A mostly helical surface that mixes nonpolar side chains with charged and polar ones poses a chemical problem: a binder has to cover the greasy parts without burying polar groups that have no partner. Such was the site on this target, a DUF3572 domain-containing protein from Rhizobiaceae. The binder was a 117-residue nanobody.

Target sequence: MKNSNIGANPEETAVSVLAWLANEPDMLGRFLALSGTRPDQLRQSMSDPAFLAGMLDFLMSHEPTLLAFCEATGTAPEDVVSAAHHFTGPTLGSGEY

Starting nanobody: QVQLVESGGGLVQSGDSLRLSCTASGRYLRFYDFGWYRQAPGKRRELVADISNLGRTNYADSVKGRFTISRDNTKDTVYLQMNSLKPEDTAVYYCNANFPVLGEDYWGKGTQVTVSS

Backbone model:
């Protein structure tokens, strides 16, 4: 049986953010512009941990946006933070402020 | 890659019910939007119902109140419950899975529904 808690898997958390952003075209566009990513590059970029960390950081940078995502998807805000740390990696995580 | 297999079609009489199933295989399926489309001979494929990755549903006017789309993410399966069937519902019914911002759009091979008067 697959684990029903979406926030326990950082890859699924990242995919859920992109799926949610797909319904938020202005916000998705702003993220793509900030990351220097063209829409046709998204599929390949989803394999890049740095891209995923940046997307999660984009979401976390505005608390009302983060809370809207969490409510819509049933994701705990802590799971978004955990996913961002997961894609940053141990060496970058140890360098946190 | 997503693969879709429809089942549940058949020949029924006007007023009967049928339940179509679409079993999907692939990765991250619960984040895809799914839909049922139909195509009668000589007509364009038309949307019947769709269901978003968050569970929002939308229906064509011609089926509202008679058809219900649902999804079970634990089984990676999407259903179309079709009640009060009419001869004009006769068509091949296709399952669709899409994730538009990734440019992903997948179709099943379809299942025939025939409603006799």

Numbering runs sequentially along each chain and follows no antibody scheme. All structures and effects were computed, and none was measured by experiment. Each mutant was built on and compared with the template, the best design up to that point. The starting nanobody could not be placed reliably on the target.

## Mutant 1: positions 53 and 101

The binder received alanine in place of Asn53 (CDR2) and leucine in place of Val101 (CDR3), neither of which had assignable contacts. When both were introduced, the predicted complex was weaker. The pose remained uncertain, and the two effects could not be separated.

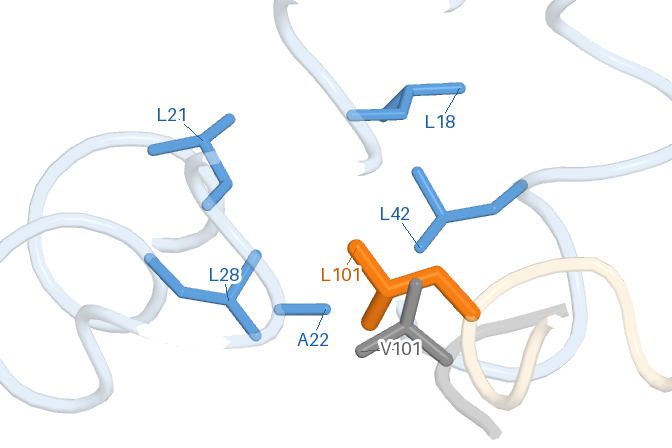
Leucine in place of Val101, with the old side chain gray, the new one orange, and target residues including Leu18, Ala22 and Leu42 blue. Only one of the repeated predictions is pictured each time, with dashes for its possible hydrogen bonds; some don't hold up in repeat predictions, and the text doesn't count them.

## Mutant 2: position 30

This mutant carried phenylalanine in place of Arg30, a CDR1 residue with no established partners. Introducing it lowered the predicted affinity. A positive charge had been traded for an aromatic ring, but no dependable pose emerged to explain the loss.

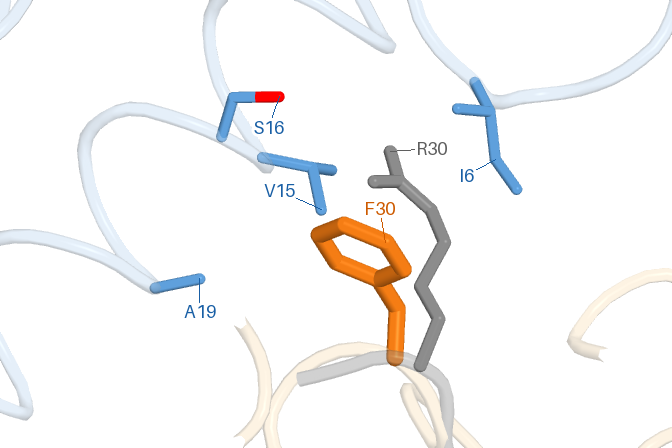
Phenylalanine in place of Arg30 near target Ile6, Val15, Ser16 and Ala19, with the old binder laid onto the new pose.

## Mutant 3: positions 30 and 102

Leucine in place of Arg30 came with glycine in place of Leu102 (CDR3), both at positions of unknown contacts. The predicted outcome was a loss of affinity. Placement stayed unresolved, and either the missing charge or the more flexible loop could have contributed.

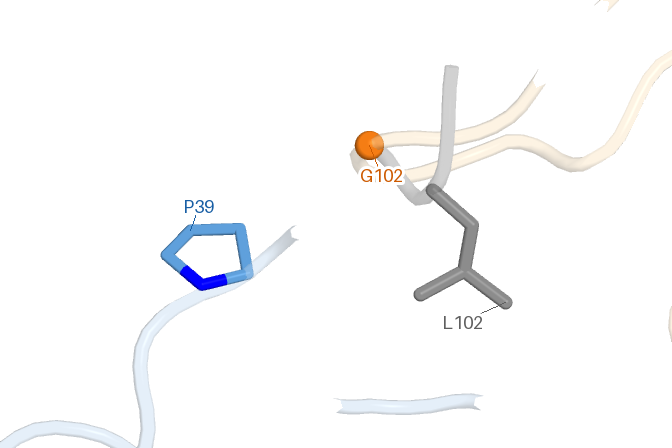
Glycine in place of Leu102 near target Pro39, with the old binder laid onto the new pose.

## Mutant 4: position 99

The substitution was histidine in place of Phe99, a CDR3 residue whose partners were undefined. With it engineered in, the binder was expected to be a looser partner. Histidine offers a smaller, more polar ring, but no trustworthy pose showed whether that mattered.

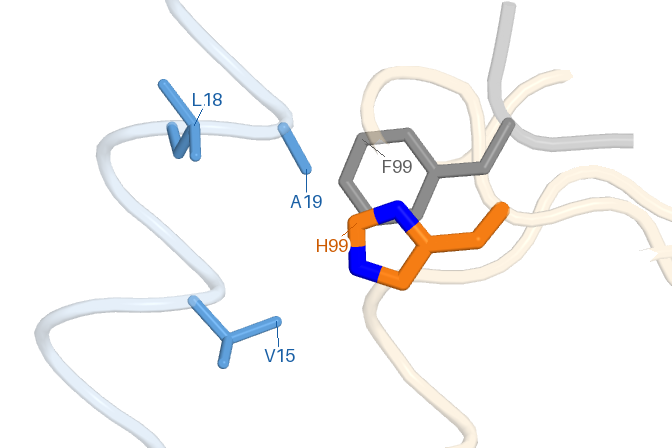
Histidine in place of Phe99, with target Val15, Leu18 and Ala19.

## Mutant 5: positions 99 and 102

Aspartate in place of Phe99 was paired with isoleucine in place of Leu102, again without known contacts. The model said the pair weakened the interface. The pose was still unsettled, and the added charge could not be judged apart from the altered branching.

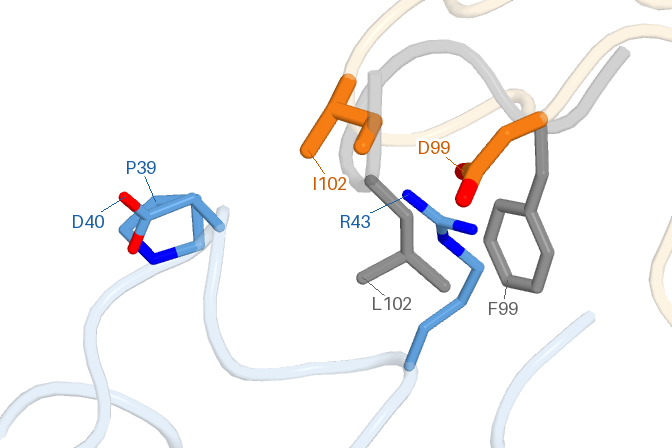
Aspartate in place of Phe99 and isoleucine in place of Leu102, with target Pro39, Asp40 and Arg43 and the old binder laid onto the new pose.

## Mutant 6: position 99

With serine in place of Phe99, whose contacts remained unknown, the binder underperformed the template in prediction. It also lacked a reliable pose. Every polar replacement here had fared worse, tentatively suggesting a need for a nonpolar side chain.

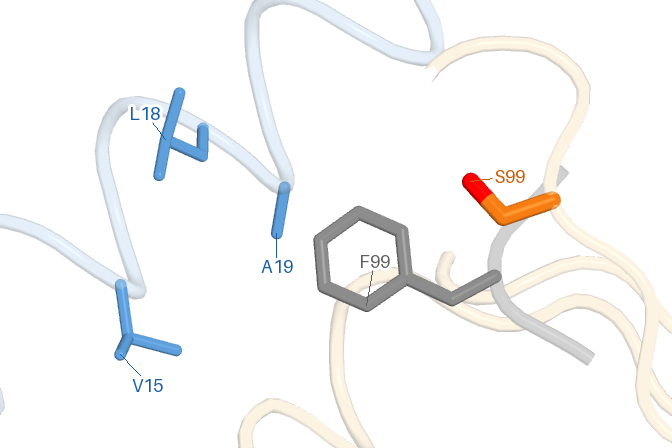
Serine in place of Phe99, with target Val15, Leu18 and Ala19.

## Mutant 7: position 28

CDR1 received phenylalanine in place of Tyr28, which had no assignable partners. When it was introduced, the predicted complex was tighter, and this mutant became the template. The binder now had a credible pose, with Phe28 lying against target Glu11, Glu12 and Val15. Only a hydroxyl had been removed, so a plain ring probably suited the valine and the glutamates' hydrocarbon stems better.

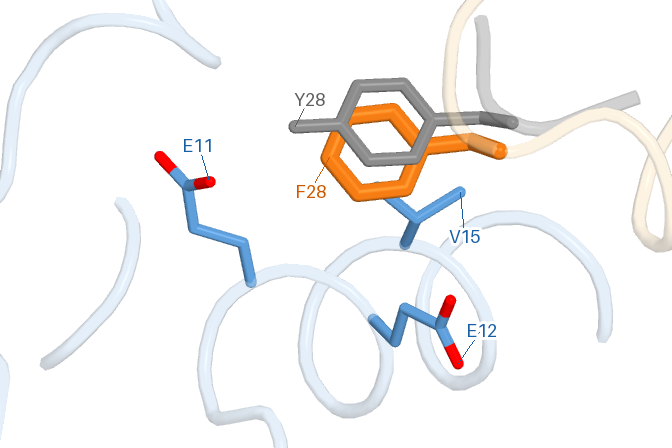
Phenylalanine in place of Tyr28, with target Glu11, Glu12 and Val15.

## Mutant 8: positions 27 and 28

Serine in place of Arg27 came with isoleucine in place of Phe28. The arginine had formed a salt bridge to target Glu11, and the ring had covered Glu11, Glu12 and Val15. Introducing the pair sharply lowered the predicted affinity. The pose became unreliable, perhaps through loss of the charge pair, the flat ring, or both.

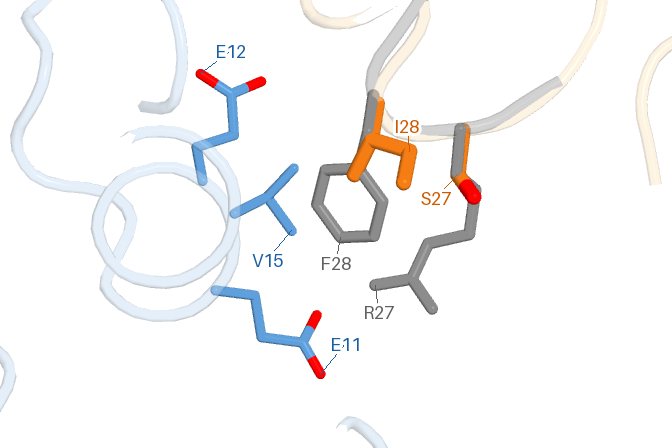
Serine in place of Arg27 and isoleucine in place of Phe28, laid onto the template's pose with target Glu11, Glu12 and Val15.

## Mutant 9: positions 30 and 53

This mutant had lysine in place of Arg30, which had been salt-bridged to target Glu12, and arginine in place of Asn53, which had only grazed Ala19. The predicted outcome was a large loss of affinity. No clear pose survived. Lysine preserved the charge, whereas arginine brought a new one toward a nonpolar residue, a possible but unisolated cause.

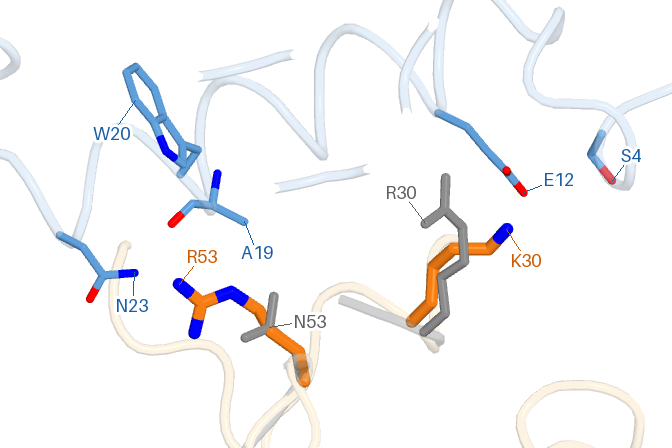
Lysine in place of Arg30 and arginine in place of Asn53, laid onto the template's pose with target residues including Glu12, Ala19 and Trp20.

## Mutant 10: position 104

The substitution was glutamine in place of Glu104, a CDR3 residue that had rested against target Arg43 in a salt bridge. With it engineered in, the binder was expected to be a far looser partner. Its placement became uncertain. Because glutamine keeps nearly the same shape, the negative charge was probably what mattered.

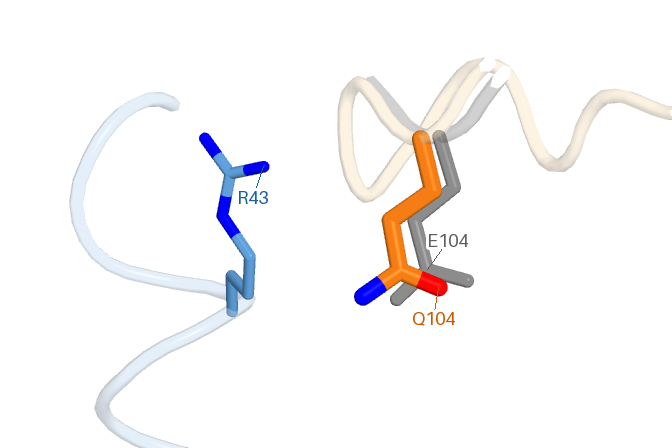
Glutamine in place of Glu104, with target Arg43.

## Mutant 11: position 31

CDR1 received leucine in place of Phe31, which had spanned target Glu12, Val15, Ser16 and Ala19. The model said this weakened the interface. Leu31 reached only Val15 and Ser16, although binder Arg30 now leaned on Glu12. Leucine's shape may have fitted this stretch of helix poorly.

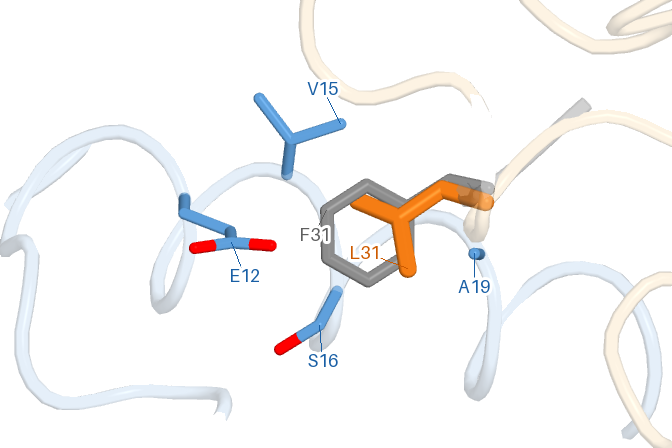
Leucine in place of Phe31, with target Glu12, Val15, Ser16 and Ala19.

## Mutant 12: positions 30 and 53

Lysine in place of Arg30, the partner of target Glu12, was combined with phenylalanine in place of Asn53, which had just brushed Ala19. On assessment, the binder outperformed the template in prediction, and both substitutions were carried forward.

Lys30 kept the salt bridge, Phe53 settled against target Ala19, Trp20 and Thr73, and binder Leu54 gained contact with Thr73. Mutant 9 differed only at position 53, so phenylalanine was favored over arginine there, probably because this patch is largely nonpolar. Lysine's own contribution remained unknown.

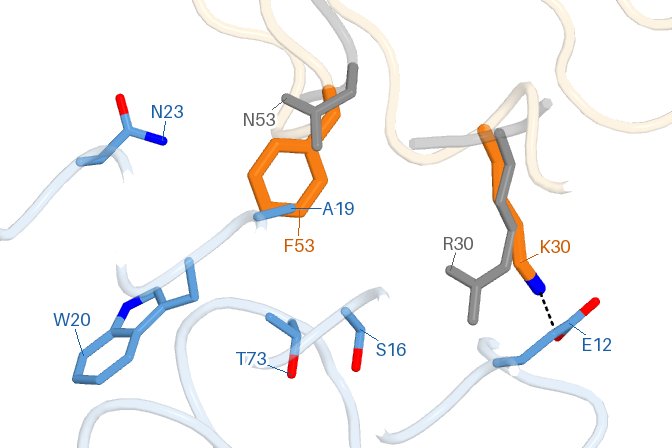
Lysine in place of Arg30 and phenylalanine in place of Asn53, with target residues including Glu12, Ala19, Trp20 and Thr73.

## Mutant 13: position 31

This mutant carried threonine in place of Phe31, which in the current template touched target Glu12, Val15 and Ser16. When it was introduced, the predicted complex was much tighter, and it became the template.

Thr31 touched only Val15 and Ser16, while binder Lys30 lost its salt bridge to Glu12 and Leu54 its contact with Thr73. The contacts therefore did not explain the gain. Leucine had reached the same residues on an earlier template and fared worse, so threonine's compactness or its hydroxyl may have suited the spot.

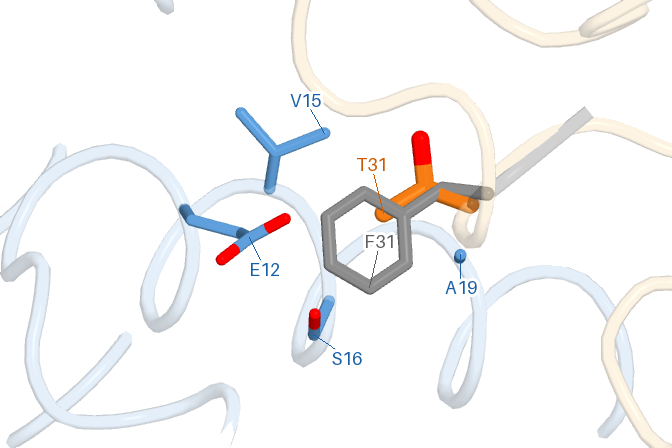
Threonine in place of Phe31, with target Glu12, Val15, Ser16 and Ala19.

## Mutant 14: position 28

The substitution was tyrosine in place of Phe28, whose ring had lain on target Glu11, Glu12 and Val15. Introducing it lowered the predicted affinity. Tyr28 kept those neighbors, but binder Arg27 lost its salt bridge to Glu11 while Lys30 regained one to Glu12. Consistent with mutant 7, the hydroxyl seemed unwelcome, perhaps because it disturbed the nearby charges.

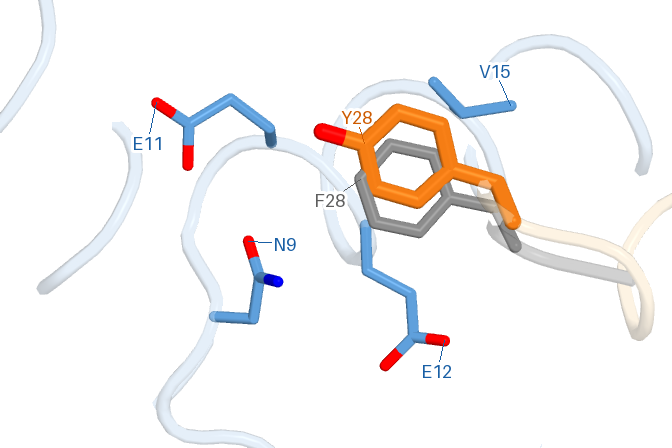
Tyrosine in place of Phe28, with target Asn9, Glu11, Glu12 and Val15.

## Mutant 15: position 28

The binder received methionine in place of Phe28, the residue covering target Glu11, Glu12 and Val15. The predicted outcome was a large loss of affinity. The mutant could not be placed with confidence. Methionine is nonpolar but flexible, suggesting that a rigid, flat face mattered beyond hydrophobicity alone.

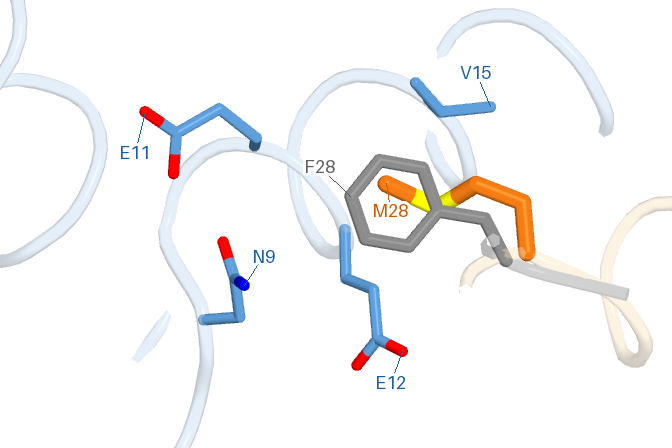
Methionine in place of Phe28, with target Asn9, Glu11, Glu12 and Val15.

## Mutant 16: positions 28 and 101

Asparagine in place of Phe28 came with threonine in place of Val101. The ring had contacted target Glu11, Glu12 and Val15, and the valine Leu18, Ala22 and Leu42. With both engineered in, the binder was expected to be a far looser partner. No dependable pose remained. Each substitution made a nonpolar contact polar, and either could have been responsible.

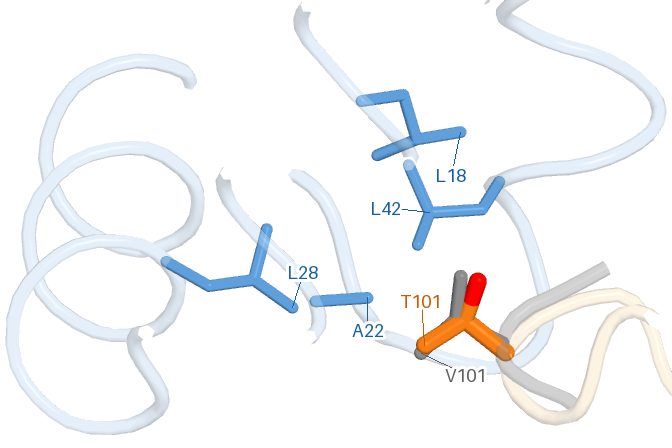
Asparagine in place of Phe28 and threonine in place of Val101, laid onto the template's pose with target residues including Leu18, Ala22 and Leu42.

## What the predictions favored

The best design was mutant 13, carrying Phe28, Lys30, Thr31 and Phe53. It was predicted to bind far better than the start, with a confidently modelled interface.

Final nanobody: QVQLVESGGGLVQSGDSLRLSCTASGRFLKTYDFGWYRQAPGKRRELVADISFLGRTNYADSVKGRFTISRDNTKDTVYLQMNSLKPEDTAVYYCNANFPVLGEDYWGKGTQVTVSS

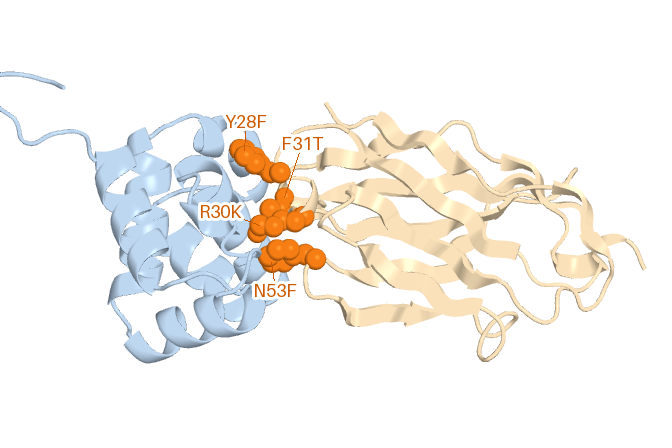
The whole final complex, with the target pale blue, the binder pale orange, and side chains that differ from the start as orange spheres.

In CDR1, the predictions favored phenylalanine at 28 over target Glu11, Glu12 and Val15, and a small threonine at 31 against Val15 and Ser16. Binder Arg27 paired with Glu11, and Lys30 rested on Ile6 and Glu12, though neither was tested alone in this pose. In CDR2, they favored an aromatic ring at 53 over target Ser16, Ala19, Trp20 and Thr73, beside binder Leu54 on Trp20, Asn23 and Ala72.

In CDR3, they favored keeping nonpolar Phe99, Val101 and Leu102 around target Leu18, with the backbone of Leu102 hydrogen-bonded to target Arg43 and a negative charge at 104 pairing with that arginine. They argued against tyrosine or non-aromatic residues at 28, bulky nonpolar residues at 31, arginine at 53, loss of the charge at 104 and, less certainly, polar residues at 99.